# Following a minibinder through substitutions against a HEAT repeat protein

The starting design was a 70-residue minibinder with four helices, and the model could not settle on where it sat against its target, a HEAT repeat domain-containing protein from Streptosporangiaceae. All structures and binding outcomes here were computed by a structure prediction model, and none was measured in an assay.

Target sequence: MVSRLVEAELSRYDWAQLYTCGGTAEQVPAAVRGMLESVSGDEVDRYYWRLENRVVVQQALYSSAPAVIGALLAGLADDIAFPARVGALELLYQIASGESGPEAVVEGKPNLGHECRTLVRKGLWIIYRQLFIGPGDAASDLLEVIETDVDRLEKMREIAKFKKR

Starting binder sequence: PRFDFEDIFKNRTSFDKSFQEFYDEHEDELERLSDEAEDPKEFLEDLDENPNYQEFAKKVFDERLERAEE

Predicted starting complex, target first:
């Protein structure tokens, strides 16, 4: 069962008014919960591909993409399993690397990439924690996309590398 | 355009060179799924249930887990 904070984050949106590839986003919350509750790589894998290739496809963002960010960050702040942390960080990476797709532009949302990076950045220290105690390579890739203080990133990577040894 | 099957599969940043081998090995089946689907949602749902795709997608995610555990 996901934390109350994850549920609170998911409840902030009317998913019927948000879009994925192929339709509205009503199934997205269940996929997020499923991924974050999963304890094995096989379980995470099944939910992960219902999020990547839905909210983001080939770096094209759909209007549901910003809406998953808070729940993913909330999940990473909790004691979720290592494979779930990998899935959350990988999905955040795909979203943060993206830009509004054609459907989002038609919807009047041409700046989703900037919006998503801004939202992910609000969880900066949750992500830095993963560099030290979680999936460090996945966290490092995400930080490369969203961290604006390059000297801090370089220093934190150096410190985390020595710790992992 | 409604969707581009090749772009959905070949240009996903989550996949590497082994995806091209998977695509080449299963091309006829994947093209059938794409041709039979009315829209991208139906294609993606059918793909999610395809055993060959499930095995490949699992392999991709397992590689991410192995890298993360280093």

In each trial, a script made two substitutions in the current lead, the best design up to that point. Because they came in pairs, an outcome belongs to both, and any explanation is an inference.

## Trial 1: A57Q/F61W

Binder residues Ala57 and Phe61 lay in helix 4, with no contacts that could be reliably assigned. The predicted outcome of A57Q/F61W was a gain in binding, and the variant became the current lead.

Gln57 rested against target Trp49. Trp61 packed against target Val44, Asp45, Val86 and Gly87 and hydrogen-bonded to the backbone of Gly41. Tryptophan offers a larger ring system than phenylalanine and an NH donor, which may have helped anchor the helix, although Gln57 could also have contributed.

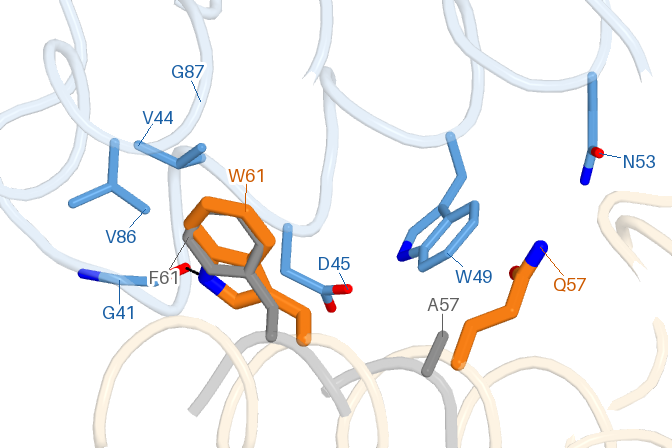
A57Q/F61W, with old side chains gray, new ones orange, and target residues including Gly41, Trp49 and Val86 blue. Throughout, dashed lines are the polar contacts of just the one model drawn; the text counts only contacts that most of the models share.

## Trial 2: F15Y/R64H

Binder Phe15, in a loop, lay against target Gln58. Arg64, in helix 4, hydrogen-bonded to target Tyr48 and formed a salt bridge with Glu52. The prediction marked F15Y/R64H as probably a far worse binder, and it was dropped.

The variant had no dependable placement. Histidine is shorter than arginine and mostly uncharged, so it may have failed to pair with Glu52.

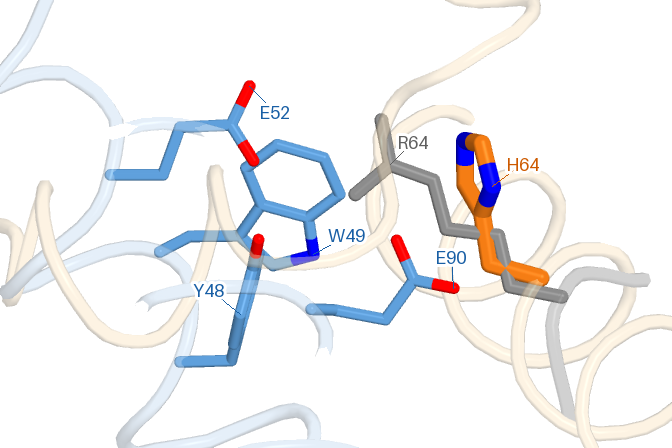
R64H, overlaid on the lead's pose, near target Tyr48, Glu52 and Glu90.

## Trial 3: T13S/Q57A

Binder loop residue Thr13 had no consistent target contact, while Gln57 touched target Trp49. In the model, T13S/Q57A seemed unfavorable to binding, so the lead stood.

The binder's position became uncertain. Alanine offers little surface to an aromatic ring, making reduced packing against Trp49 a plausible cause.

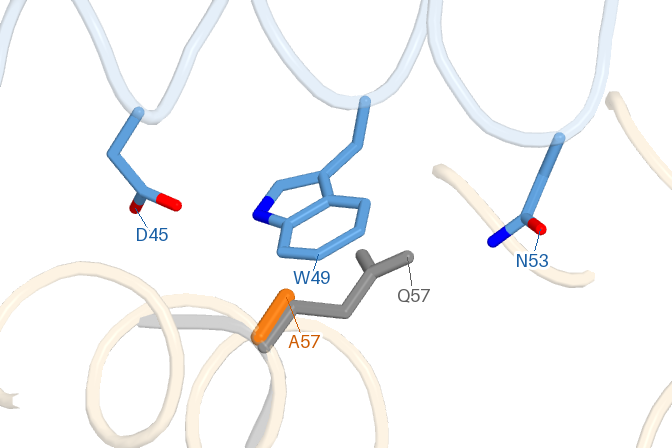
Q57A beside target Asp45, Trp49 and Asn53.

## Trial 4: K58L/R64I

On binder helix 4, Lys58 formed a salt bridge with target Asp42, and Arg64 engaged target Tyr48 and Glu52. Once K58L/R64I was made, the predicted interaction was undermined, and neither substitution was kept.

No reliable pose emerged. Two positive side chains had become hydrocarbons, which presumably left the target's acidic groups without partners.

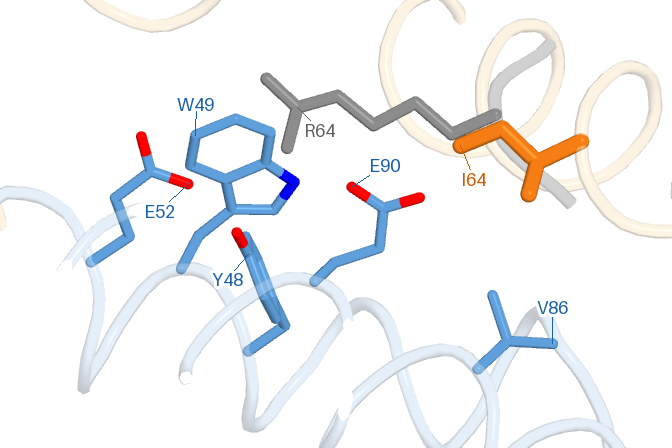
R64I near target Tyr48, Glu52 and Glu90.

## Trial 5: K58R/W61L

Binder Lys58 paired with target Asp42, and Trp61 occupied the target patch around Gly41, Val44 and Val86. From what the model said, K58R/W61L likely diminished binding greatly, and the lead was unchanged.

The variant could not be placed with confidence. Arginine retained the charge, so suspicion fell more on leucine, which lacks both tryptophan's broad face and its side-chain hydrogen bond donor.

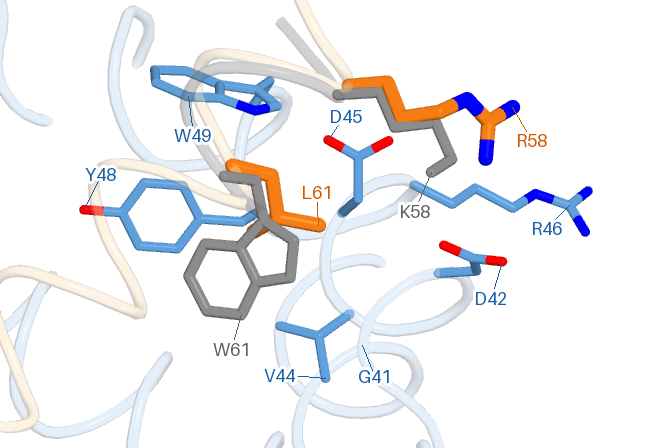
K58R/W61L, overlaid on the lead's pose, near target Gly41, Asp42 and Val44.

## Trial 6: R12M/W61F

Binder loop residue Arg12 had no regular partner, whereas Trp61 hydrogen-bonded to target Gly41 and packed nearby. For R12M/W61F, binding was expected to be weaker than the current lead's, and the pair was discarded.

Again the pose was unresolved. Phenylalanine's ring cannot donate that hydrogen bond, hinting that aromatic character alone was not enough.

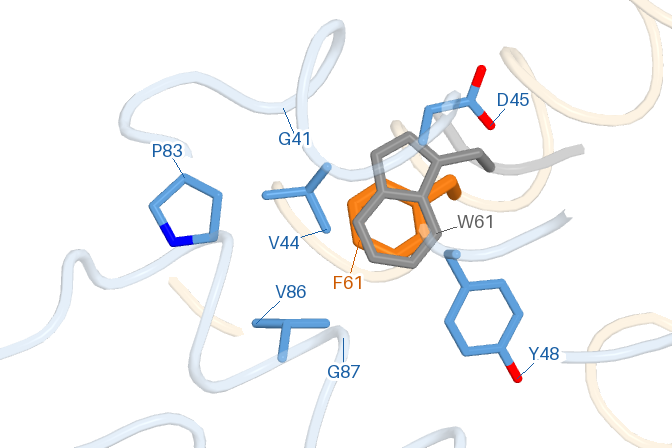
W61F among target Gly41, Val44, Val86 and Gly87.

## Trial 7: K10G/F15L

In the binder's first connecting loop, Lys10 grazed target Gln58 and Phe15 packed against it. The computed outcome of K10G/F15L was a gain in binding, and both substitutions were carried forward.

Leu15 still packed against Gln58, while Gly10 made no lasting contact. The contacts did not explain the gain, though a flexible glycine and a smaller hydrophobic side chain might have let the loop settle more easily.

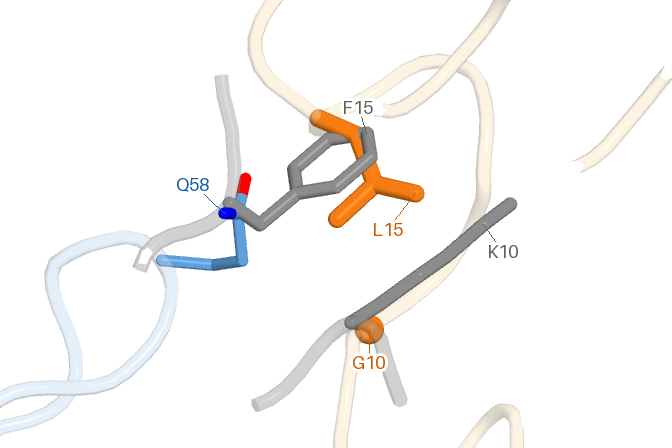
K10G/F15L near target Gln58, with the old binder overlaid on the new pose.

## Trial 8: I8D/D48E

Ile8, in binder helix 1, touched target Cys21, and Asp48, in helix 3, formed a salt bridge with target Arg54. The model's verdict on I8D/D48E was probably a worse binder, so the lead stayed.

Glu48 kept the bridge, but Asp8 had no stable contact and the binder shifted. Binder Arg12 gained a bridge to target Glu90, while binder Phe19 and Trp61 left target Trp49, and binder Leu65 left target Val86. Replacing a hydrophobic contact with a charge may have prompted the shift.

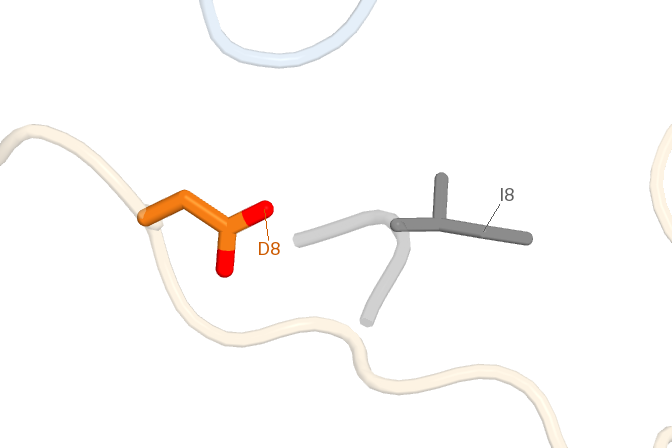
I8D, with the old binder overlaid on the new pose and no target residue near enough to draw.

## Trial 9: D46N/W61F

Asp46, in binder helix 3, had no steady partner. In this lead, Trp61 bonded to target Gly41 and touched Val44, Asp45, Tyr48, Trp49, Val86 and Gly87. D46N/W61F appeared unfavorable to predicted binding and was set aside.

Asn46 remained out of contact. Phe61 lost the Gly41 bond and the packing against Trp49 and Val86, the likeliest source of the decline. Elsewhere, binder Phe19 left target Trp49, and binder Arg67 gained a bridge to target Glu90.

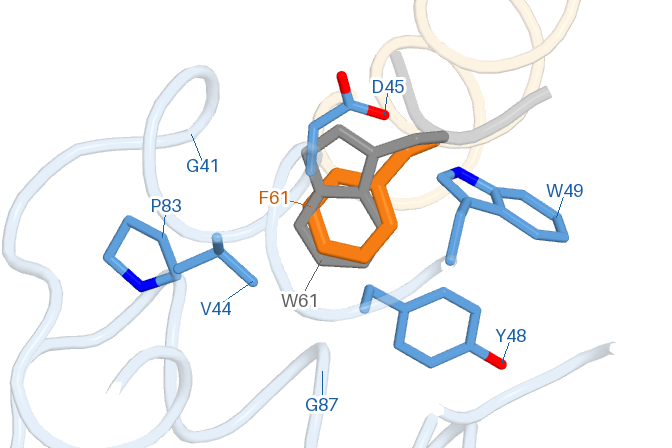
W61F beside target Gly41, Val44, Tyr48 and Trp49.

## Trial 10: K58R/R64T

Binder Lys58 bridged to target Asp42, while Arg64 contacted target Tyr48, Glu52 and Glu90. With K58R/R64T in place, the modelled interaction was severely undermined, and the lead was retained.

The binder had no trustworthy position. Short, neutral threonine probably could not replace arginine's reach and charge, although K58R had now appeared in two large losses and could not be cleared.

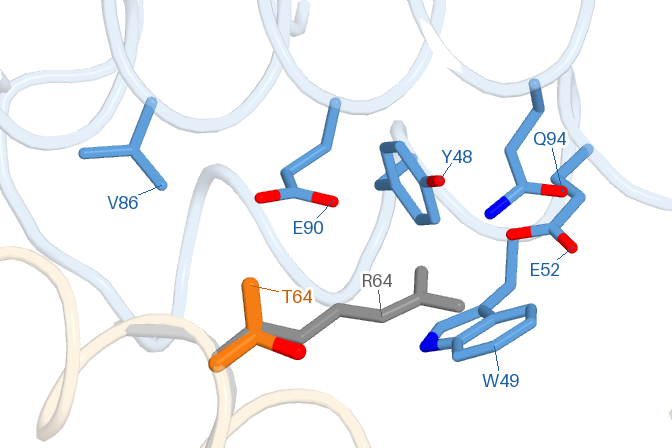
R64T near target Tyr48, Glu52 and Glu90.

## Trial 11: T13D/E45D

Neither Thr13 in the binder's loop nor Glu45 in its helix 3 touched the target consistently. According to the model, T13D/E45D likely enhanced binding, and it became the current lead.

Asp13 found no partner, but binder Asp45 formed a salt bridge with target Arg54. Binder Phe9 also gained packing against target Val57, while binder Phe19 left Trp49. The shorter acid may have held its carboxylate in a better position for Arg54, alongside binder Asp48.

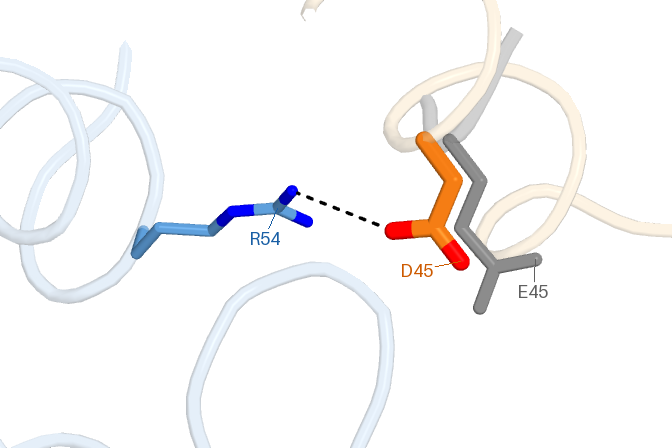
E45D beside target Arg54.

## Trial 12: E21D/E70Q

Glu21, in binder helix 2, and Glu70, at its C-terminus, both lacked persistent target contacts. For E21D/E70Q, binding was expected to be stronger than the current lead's, and the pair was adopted.

Neither new residue made a steady contact, so the contacts left this gain unexplained. Removing a negative charge might have eased longer-range repulsion from the acidic site.

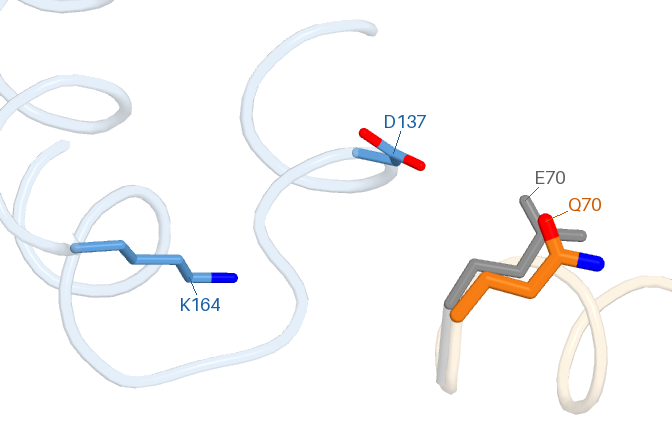
E70Q with target Asp137 and Lys164.

## Trial 13: K41E/E69A

Lys41, in binder helix 3, lay against target Gly22, and Glu69, in helix 4, against target Phe82. The predicted outcome of K41E/E69A was a large loss of binding, and it was rejected.

Glu41 still touched Gly22, but Ala69 only brushed Phe82, and binder Asp16 lost its hydrogen bonds to target Gln58. Reduced packing, the charge reversal, or both could have been responsible.

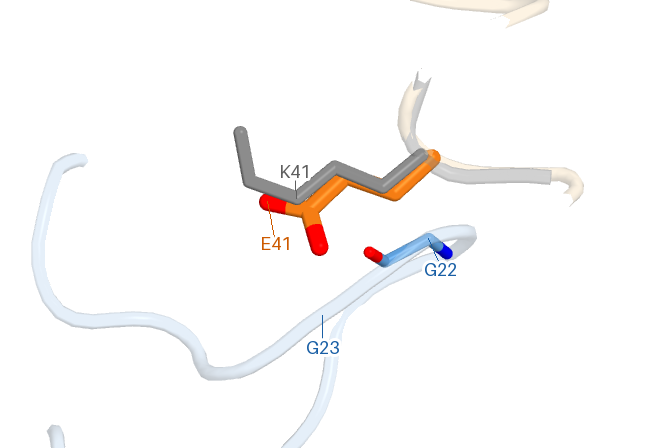
K41E beside target Gly22 and Gly23.

## Trial 14: F9E/Q57I

Phe9, in binder helix 1, packed against target Asn53 and Val57. Binder Gln57 met target Trp49 through packing and a backbone hydrogen bond. F9E/Q57I was modelled as probably a much worse binder, and the lead held.

No convincing pose remained. Glutamate would suit the nonpolar Val57 poorly, and branched isoleucine may have fitted the helix or Trp49 less well than glutamine.

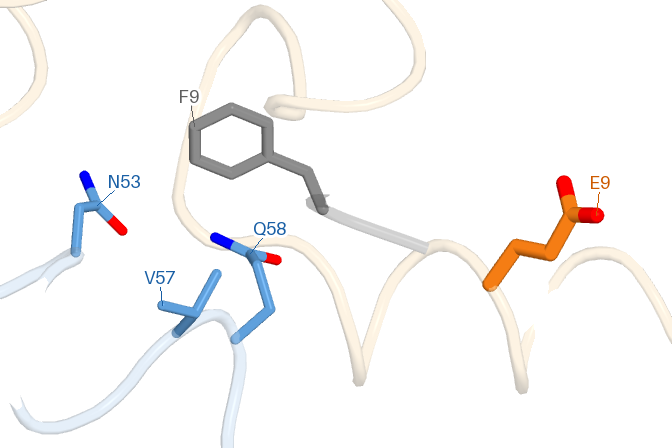
F9E, overlaid on the lead's pose, near target Asn53, Val57 and Gln58.

## Trial 15: D16T/Q57M

Binder loop residue Asp16 made backbone and side-chain hydrogen bonds with target Gln58, and binder Gln57 rested on target Trp49. Placed in the current lead, D16T/Q57M seemed highly unfavorable to computed binding and was not kept.

Met57 preserved the Trp49 contacts, but Thr16 retained only the backbone bond. Binder Phe19 left target Gln58, and binder Asp45 lost target Arg54. These losses apparently outweighed new packing by binder Lys58 and Trp61 against target Asp45 and Tyr48, respectively.

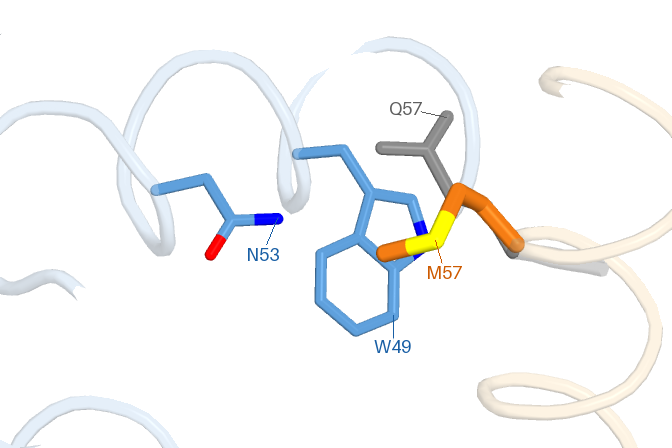
Q57M beside target Trp49 and Asn53.

## Trial 16: L15E/L44Y

Binder Leu15 touched target Gln58, and Leu44, in helix 3, lay against target Cys21 and Arg54. Once L15E/L44Y was made, the predicted interaction was greatly weakened, leaving the lead as it was.

Tyr44 touched target Cys21 and Gly22 and made a backbone hydrogen bond with Arg54, but Glu15 lost Gln58. Binder Phe9 came away from target Asn53 and Val57, and binder Asp16 lost its backbone bond. Although other contacts appeared, disturbing this loop may have cost more than they supplied.

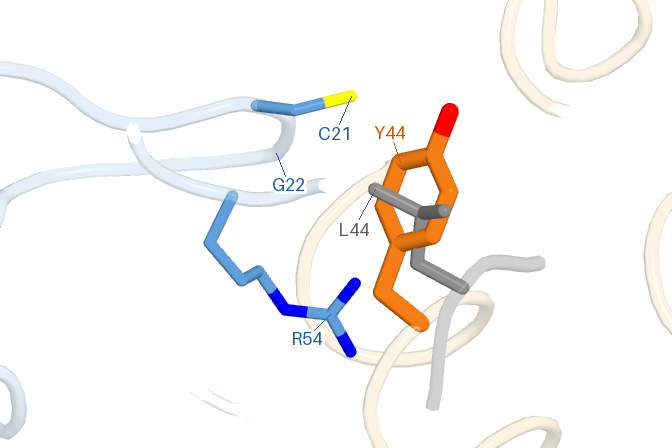
L44Y near target Cys21, Gly22 and Arg54.

## Trial 17: L15F/W61F

This pair restored two starting residues, replacing binder Leu15, against target Gln58, and Trp61, in the patch by target Gly41. The model indicated that L15F/W61F likely diminished binding, so neither reversion was retained.

Phe15 scarcely reached Gln58, and Phe61 again lacked the Gly41 bond and the packing against target Trp49 and Val86. Binder Phe9 also lost target Asn53, and binder Asp45 lost target Arg54. W61F had now accompanied a decline with three different partners, suggesting a preference for tryptophan.

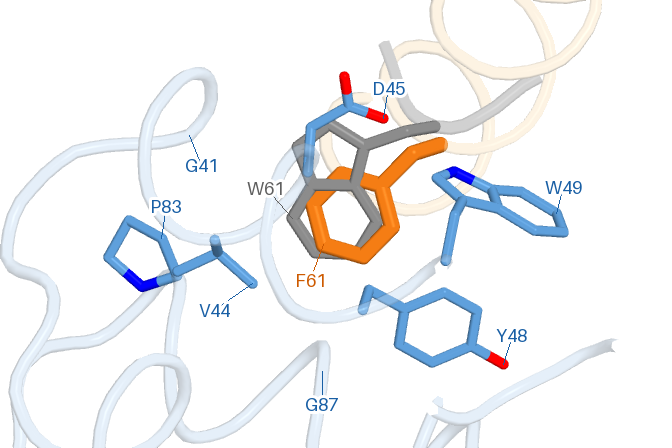
W61F among target Gly41, Val44, Tyr48 and Trp49.

## Trial 18: K41R/R64Y

Binder Lys41 touched target Gly22, while Arg64 hydrogen-bonded to target Tyr48 and bridged both Glu52 and Glu90. For K41R/R64Y, binding was expected to be far weaker than the current lead's, and it was dropped.

The model found no secure placement. Tyrosine is large and can hydrogen-bond, but like the other replacements at position 64, it probably left the glutamates without a positive partner.

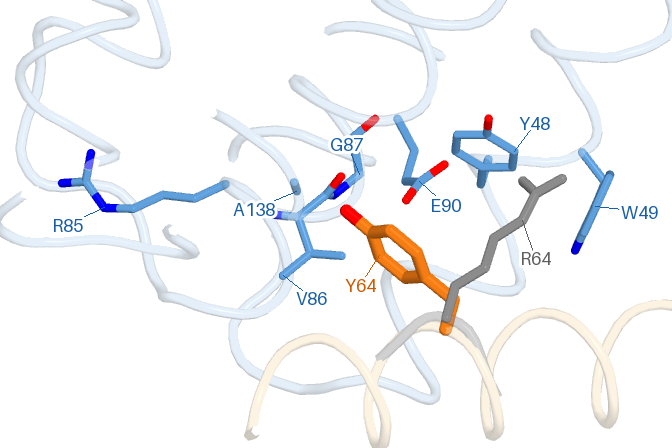
R64Y, overlaid on the lead's pose, near target Tyr48, Val86 and Glu90.

## Trial 19: D48W/V60F

Binder Asp48 paired with target Arg54, and Val60, in helix 4, packed against target Trp49. The computed outcome of D48W/V60F was a large loss of binding, and the lead remained.

Trp48 traded the salt bridge for packing against target Cys21, Asn53 and Arg54, while Phe60 touched target Tyr48, Trp49 and Glu90. The binder moved: its Asp16 switched from target Gln58 to Gln94, and its Phe9 left Asn53. The bulky rings may have pushed it out of its earlier fit.

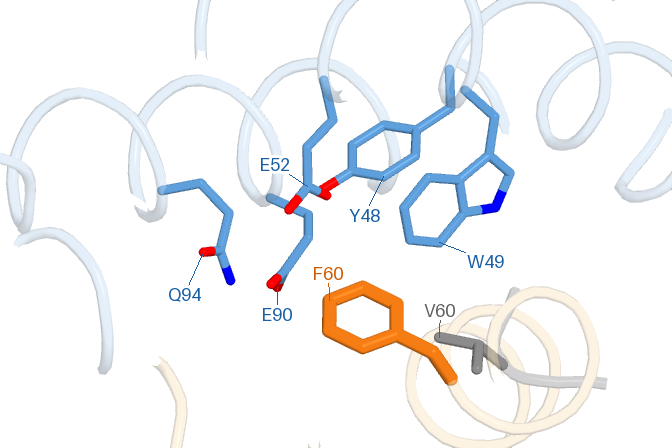
V60F near target Tyr48, Trp49 and Glu90.

## The final design

The best design came from trial 12 and carried K10G/T13D/F15L/E21D/E45D/A57Q/F61W/E70Q. It was predicted to bind far better than the starting design, with a confidently modelled interface.

Final binder sequence: PRFDFEDIFGNRDSLDKSFQDFYDEHEDELERLSDEAEDPKEFLDDLDENPNYQEFQKKVWDERLERAEQ

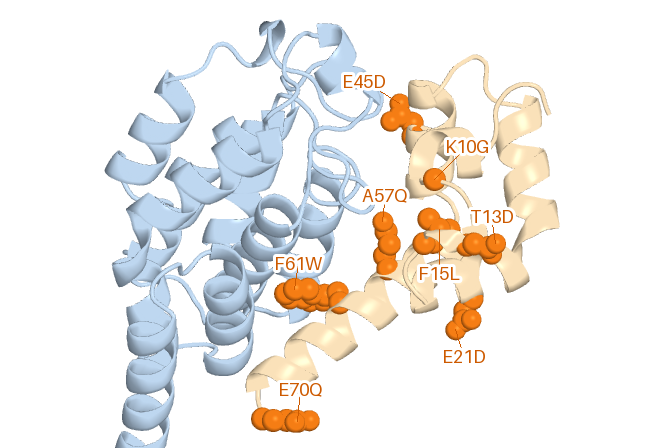
The final complex, with the target pale blue, the binder pale orange, and side chains that differ from the start as orange spheres.

## What this target wants from a binder

The predictions favored an interface built around binder helix 4. Position 61 did best with tryptophan, which combined packing around target Val44 and Val86 with a hydrogen bond to the Gly41 backbone. Binder Gln57 and the compact Val60 covered target Trp49, while binder Leu65, Ala68 and Glu69 lay against target Phe82.

The favored designs also matched charges locally. Binder Lys58 faced target Asp42, Arg64 reached target Glu52 and Glu90, and Arg67 shared Glu90. On binder helix 3 the signs were reversed, with Asp45 and Asp48 pairing with target Arg54 and the hydrophobic Leu44 packed beside it. Nearer the binder's N-terminus, the predictions favored hydrophobic Phe9 against target Val57, and Leu15 with a hydrogen-bonding Asp16 at target Gln58.

The changes to avoid, each tested only within a pair, were removing the positive charge at binder position 64, shrinking Trp61, replacing Gln57, putting acids at hydrophobic positions 8, 9 or 15, and adding bulky rings at 44, 48 or 60.